Client: Which surface of the target does this nanobody cover? The target is a WGR domain-containing protein from a Neisseriales bacterium: MIYMVNHQKQRFYWLSIQEDIFGQWCVVKVYGGLNNSHYREIWEACESRILASQRMFDIENVRRKRGYIYANTKTPEDYVLTPEIIN

The starting nanobody is: QVQLQESGGGLVQSGGSLRLSCAASRNDIDWPDMGWYRQAPGNQRELVASIYANGITYYVDSVKGRFTISRDIAENTVYLQMNSLNPEDTAVYYCKGFTIVRPKPYHYWGKGTQVTVSS

Consultant: It covers a face of β-strands and the adjoining loops. Its CDR3 lies across the target's F12, W14, V30 and L34, CDR1 meets Y3, and CDR2 reaches H7 and A71. Numbering is sequential along each chain, with no antibody scheme. All structures and binding effects here are computed, not measured. Each trial mutates the binder and is compared with the parent, the best design so far.

Client: Were the binder to carry N54M and F98L, how would it fare?

Consultant: N54 in CDR2 rests on the target's A71 and N72, and F98 in CDR3 on Y3, F12, W14 and L34. The variant is predicted to be worse, with no reliable pose. Leucine may fill that aromatic patch poorly, but either mutation could be responsible.

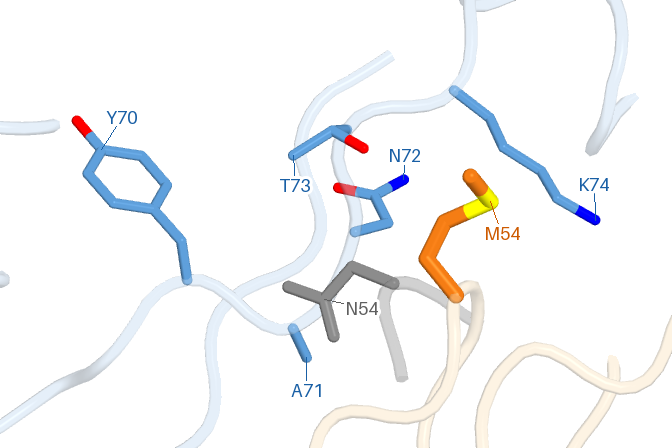
N54M, overlaid on the parent's pose near target Y70 to K74, with the old side chain gray, the new one orange and target residues blue. Dashes in these pictures mark polar contacts in a single prediction; the description keeps to bonds found in a majority of the models.

Client: How do I29M and I100L affect recognition of the target?

Consultant: I29 in CDR1 has no lasting contact, while I100 in CDR3 lies against the target's M1 and W14. Predicted recognition suffers, and the binder's placement becomes uncertain. Leucine's different branching might fit W14 less well, though I29M could also disturb its own loop.

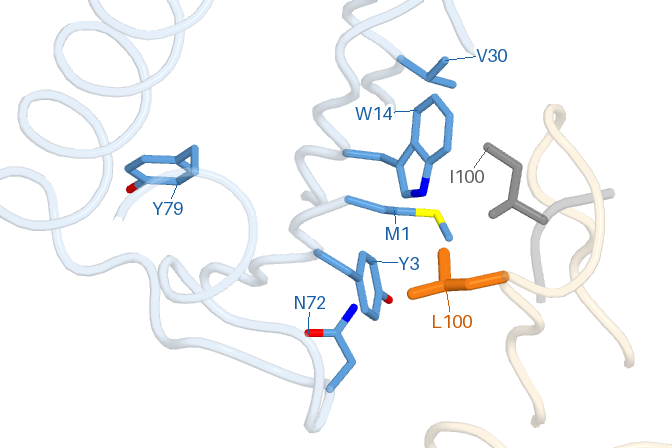
I100L near target M1, Y3, W14 and V30.

Client: Explain what I29V with P105Y does to binding.

Consultant: I29 is again off the interface, and P105 in CDR3 nestles against the target's F12, V30 and Y39. The pair is expected to impair binding, and no convincing pose emerges. Tyrosine is bulkier and lacks proline's backbone constraint, a plausible cause that cannot be separated from I29V.

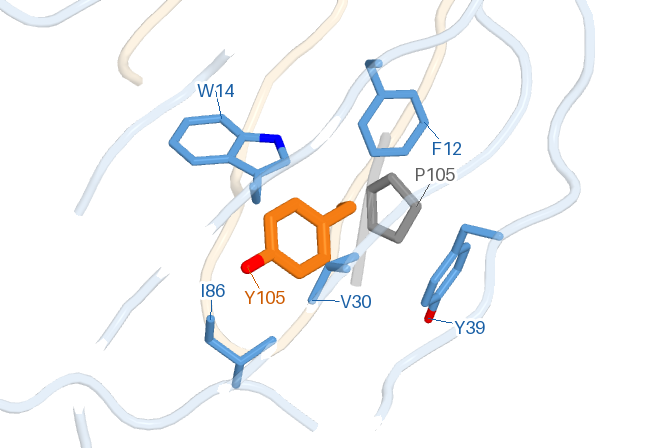
P105Y near target F12, W14, V30 and Y39.

Client: Is A53S with P103S better, worse or the same?

Consultant: A53 in CDR2 grazes the target's A71, and P103 in CDR3 leans on E41. The prediction is far better, so this becomes the parent. S53 hydrogen-bonds to A71's backbone, and the two main chains bond as well. S103 sits against W14 and hydrogen-bonds to Q18. Small hydroxyl side chains seem to suit these polar partners, though the credit belongs to the pair.

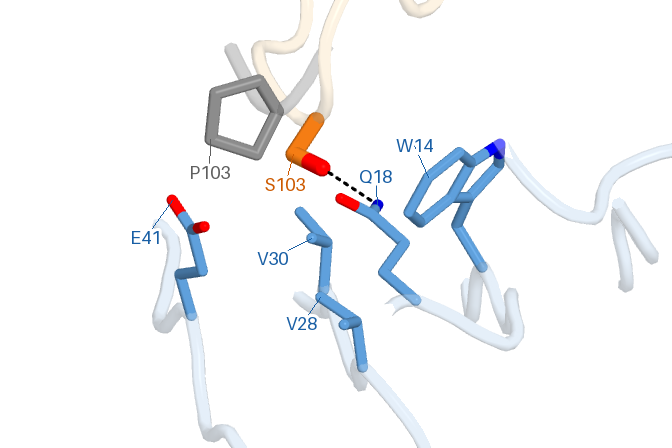
P103S near target W14, Q18 and E41.

Client: How would the binder fare with P32L?

Consultant: P32 in CDR1 packs against the target's Y3. The variant is likely far worse than the parent. L32 makes no stable contact, and the binder shifts, bringing its W31 onto the target's P76 and Y79. Binder D33 loses its packing on Y3, and N54 its hold on Y70 and A71. Proline's rigidity probably helps position CDR1.

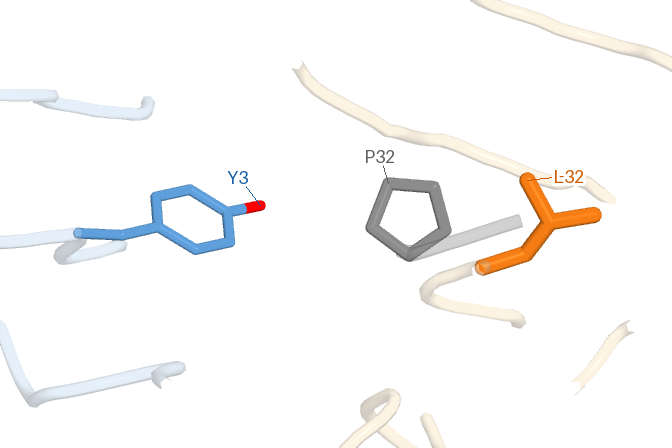
P32L beside target Y3.

Client: What happens to recognition with Y52N and I56E?

Consultant: Both are in CDR2. Y52 lies against the target's V5, H7 and A71 and hydrogen-bonds to H7, while I56 only brushes I69 and Y70. Modelled recognition suffers badly, with no dependable pose. Losing the well-connected tyrosine seems likelier to matter than adding a charge at the rim.

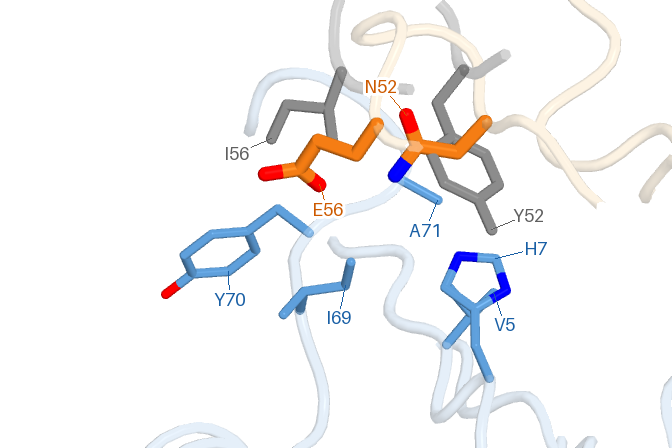
Y52N and I56E near target V5, H7, I69, Y70 and A71.

Client: Explain what Y52N does by itself.

Consultant: It replaces that same ring against V5, H7 and A71. It is predicted to impair binding severely, again leaving the pose unresolved, so it is enough to account for the previous result. Asparagine can hydrogen-bond, but presumably lacks the reach and flat surface to bridge the target's two loops.

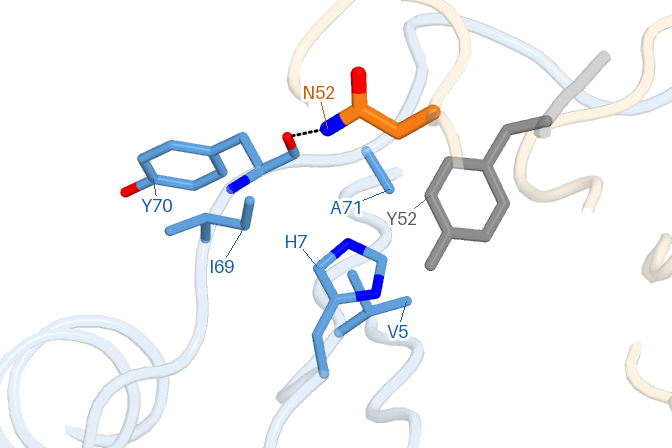
Y52N near target V5, H7 and A71.

Client: And is I56E alone better, worse or the same?

Consultant: I56 has just its light touch on the target's I69 and Y70. The computed result is about the same, and the parent stays. E56 still skims Y70, and its charge can probably remain in water.

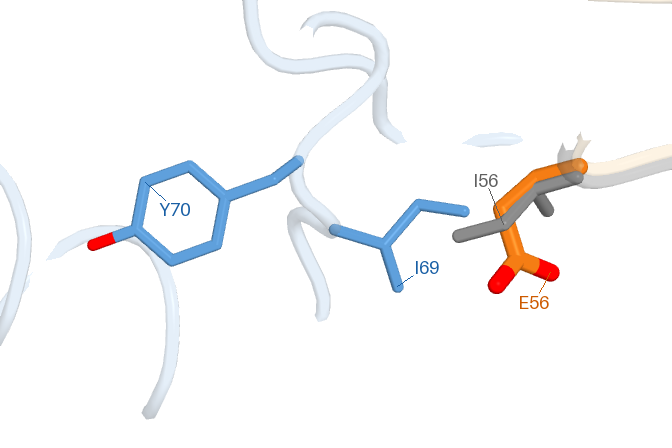
I56E beside target I69 and Y70.

Client: Were the binder to carry both P32L and Y52N, how would it fare?

Consultant: These replace the proline on the target's Y3 and the tyrosine on V5, H7 and A71. It is likely worse than the parent. In a shifted pose, L32 is off the target, N52 touches only H7, and S103 loses its bond to Q18. Binder S50 now bonds to H7 and W31 meets the target's K74, which may explain why the loss is milder than with either mutation alone.

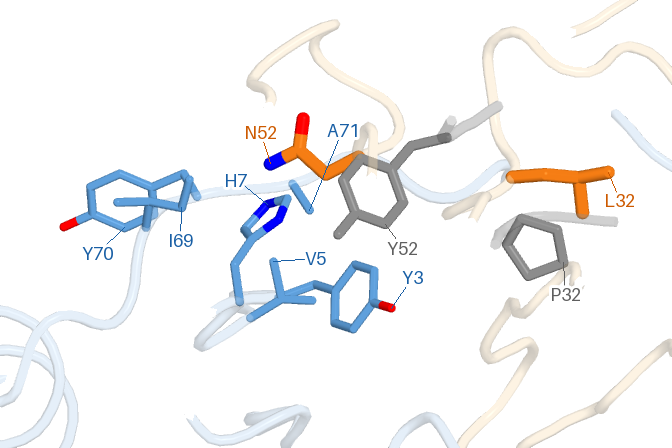
Y52N and P32L near target Y3, V5, H7 and A71.

Client: How does Y52S affect recognition?

Consultant: Here serine replaces the ring that spans the target's V5, H7 and A71. Predicted recognition suffers. S52 reaches only A71, and as the binder moves, D33 lets go of Y3 and S103 loses its bond to Q18. The tyrosine appears to help set the whole binder's orientation.

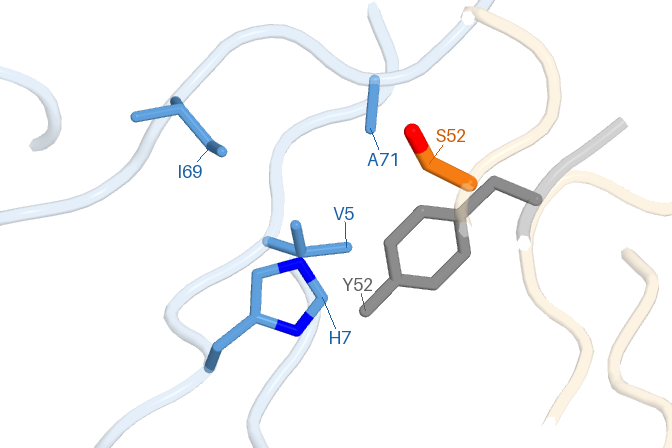
Y52S near target V5, H7 and A71.

Client: Explain what P32L with I56E does to binding.

Consultant: P32 rests on the target's Y3, and I56 sits at the rim by I69 and Y70. Together the mutations are expected to impair binding. Neither new residue holds a contact, and the displaced binder loses D33's packing on Y3 and N54's bond to Y70's backbone. This resembles P32L alone, so leucine is the likelier cause.

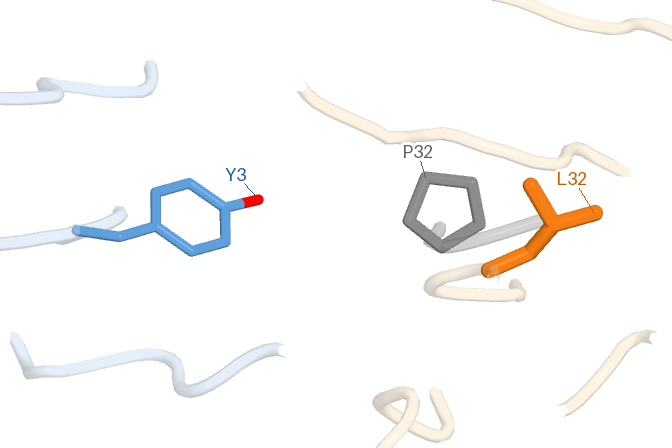
P32L beside target Y3.

Client: Is D33G with Y52N better, worse or the same?

Consultant: D33 in CDR1 both packs against and hydrogen-bonds to the target's Y3, while Y52 holds V5, H7 and A71. The prediction is far worse, with no trustworthy pose. Glycine has no side chain to offer Y3, but Y52N does this much alone, so D33G's share is unknown.

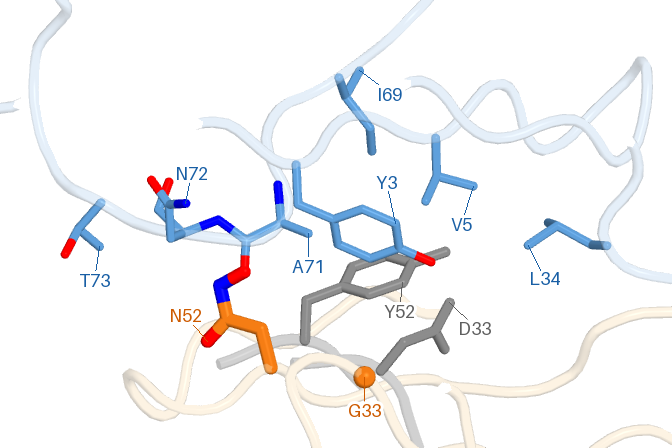
Y52N and D33G near target Y3, V5 and A71.

Client: How would the binder fare with N54Q?

Consultant: In the parent, N54 hydrogen-bonds to the backbone of the target's Y70 and touches A71 and N72. The variant is likely better, and it becomes the new parent. Q54 lies against T73 instead, and framework Y37 gains packing on the target's Q10, while P32 eases off Y3 and Y52 off V5. The longer amide may let the binder settle more comfortably, though the contacts do not clearly explain the gain.

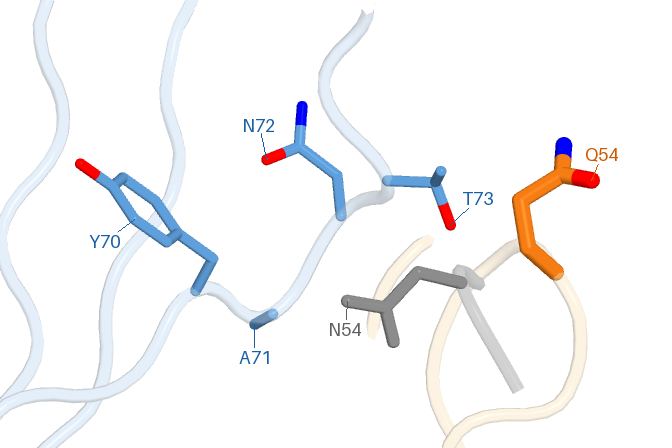
N54Q near target Y70, A71, N72 and T73.

Client: What do F98Q and S103H do to recognition?

Consultant: F98 packs among the target's Y3, F12 and L34, and S103 now only skims W14, Q18, V28, V30 and E41. Modelled recognition suffers. H103 bonds to Q18 and presses against V28, E41 and W43, but Q98 keeps only F12. Putting a polar amide in that hydrophobic patch may cost more than histidine adds, although neither is tested alone.

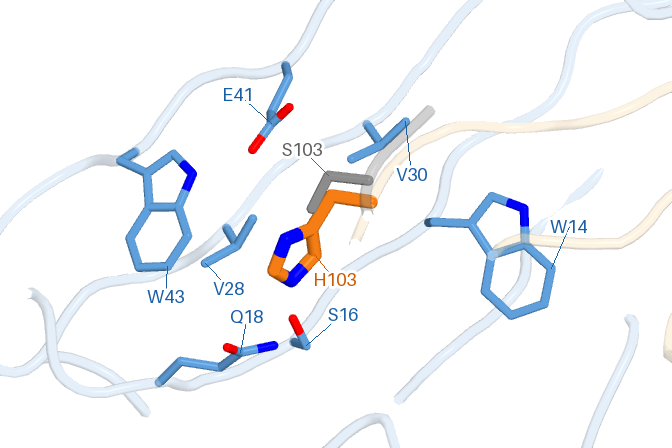
S103H near target Q18, V28, E41 and W43.

Client: Explain what Y52N with I56E does on this parent.

Consultant: Y52 now holds the target's H7 and A71, and I56 lightly touches Y70 and T73. The pair is predicted to impair binding heavily, with no settled pose. Q54 apparently cannot make up for it.

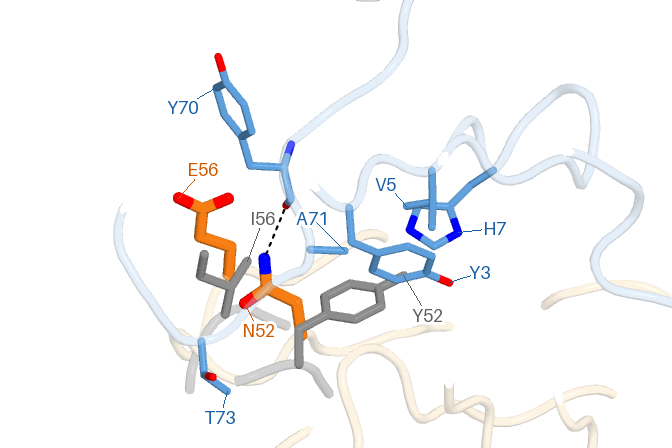
Y52N and I56E near target H7, Y70, A71 and T73.

Client: Is Y52N alone better, worse or the same here?

Consultant: It removes the ring on the target's H7 and A71, along with tyrosine's hydrogen bond to H7. The computed result is far worse, and the pose is again uncertain. Since the parent has already lost the V5 contact, H7 and A71 are probably the partners that matter.

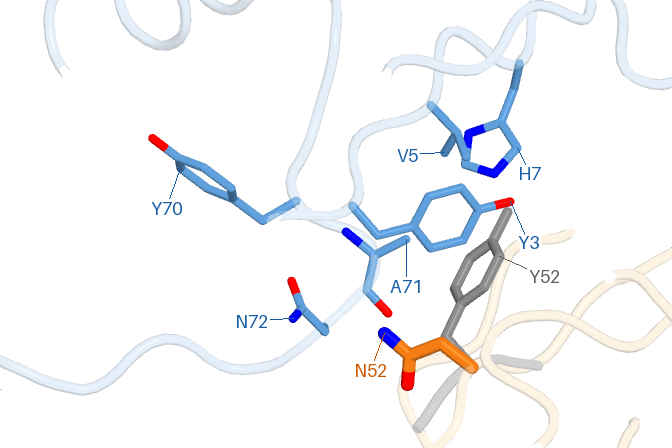
Y52N, overlaid on the parent's pose near target H7 and A71.

Client: Were this parent to carry P32L and Y52N, how would it fare?

Consultant: P32 now scarcely reaches the target's Y3, while Y52 still engages H7 and A71. The variant is likely on par with the parent, which is retained. Neither L32 nor N52 keeps a contact. The binder shifts, with its D30 forming a salt bridge to the target's K74, W31 resting on P76, and R45 bonding to N35's backbone. These contacts may compensate, suggesting that the need for tyrosine depends on the pose.

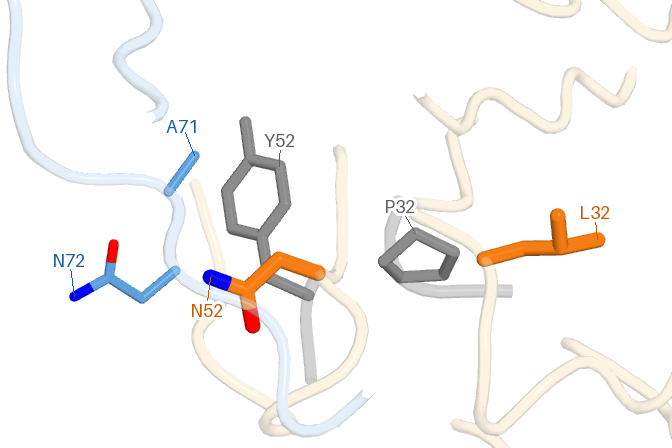
Y52N and P32L near target A71 and N72, with the old binder overlaid on the new pose.

Client: How do Y52T and Q54Y affect recognition?

Consultant: Y52 sits on the target's H7 and A71, and Q54 on T73. Predicted recognition suffers greatly. T52 touches only A71, Y54 lies on N72, and D33 loses its bond to Y3, although S50 picks up H7. Threonine seems too short, much like serine, but the bulky Y54 may contribute.

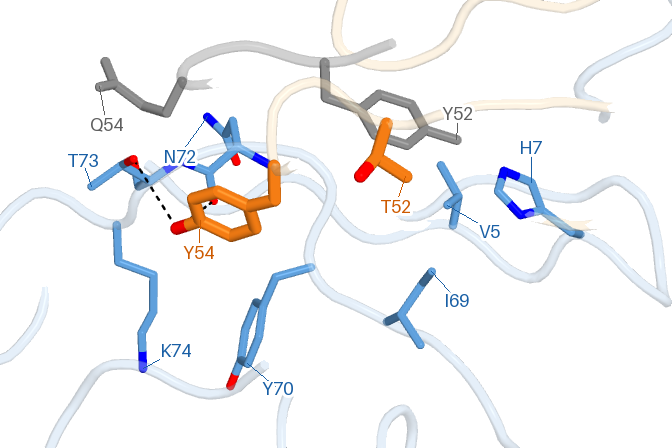
Y52T and Q54Y near target H7, N72 and T73.

Client: Explain what D33G with I56E does to binding.

Consultant: D33 packs against and bonds to the target's Y3, and I56 is marginal beside Y70 and T73. The pair is expected to impair binding sharply, leaving no credible pose. I56E is neutral on the earlier parent, so suspicion falls on glycine, which removes the Y3 bond and may loosen CDR1.

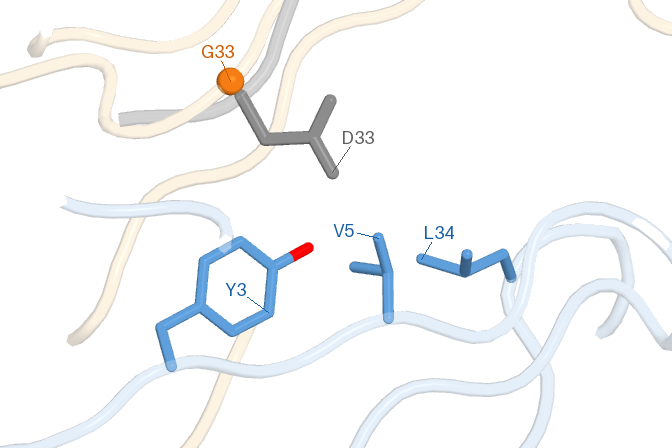
D33G, overlaid on the parent's pose near target Y3, V5 and L34.

Client: Which design comes out best overall?

Consultant: The one carrying A53S, N54Q and P103S. It is predicted to bind far better than the start, with moderate confidence in its interface: QVQLQESGGGLVQSGGSLRLSCAASRNDIDWPDMGWYRQAPGNQRELVASIYSQGITYYVDSVKGRFTISRDIAENTVYLQMNSLNPEDTAVYYCKGFTIVRSKPYHYWGKGTQVTVSS

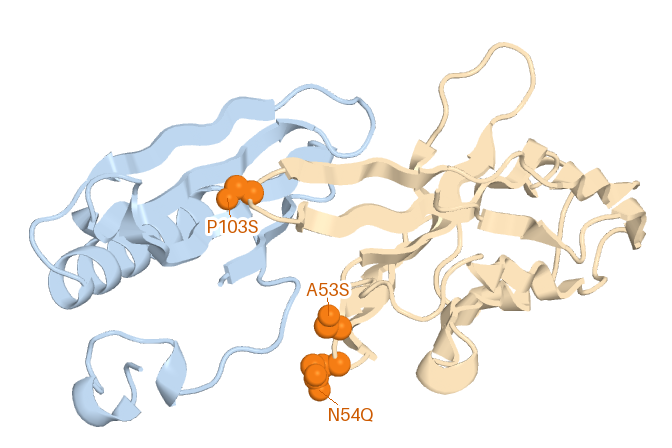
The whole final complex, with the target pale blue, the binder pale orange and the side chains that differ from the start as orange spheres.

Client: What does this target want from a binder?

Consultant: The predictions favor hydrophobic CDR3 side chains on the strand face: F98 against the target's Y3, F12 and L34, I100 against F12 and W14, and P105 against F12 and Y39. Replacements there are tested only in pairs, all with predicted losses.

Polar contacts surround that core. Binder D33 bonds to Y3, K104 forms a salt bridge with E41, and K96 and H107 bond to the backbone at L34 and N36. Framework Y37 and R45 bond to the target's Q10 and N35.

In CDR2, the predictions favor tyrosine at 52 to span the target's H7 and A71, and glutamine over asparagine at 54. Serines at 53 and 103 are favored together, and position 56 tolerates glutamate in its one solo trial. They argue against a smaller residue at 52, leucine at 32 and probably glycine at 33. Changing 32 and 52 together breaks even only once, in a different pose, so both are best kept.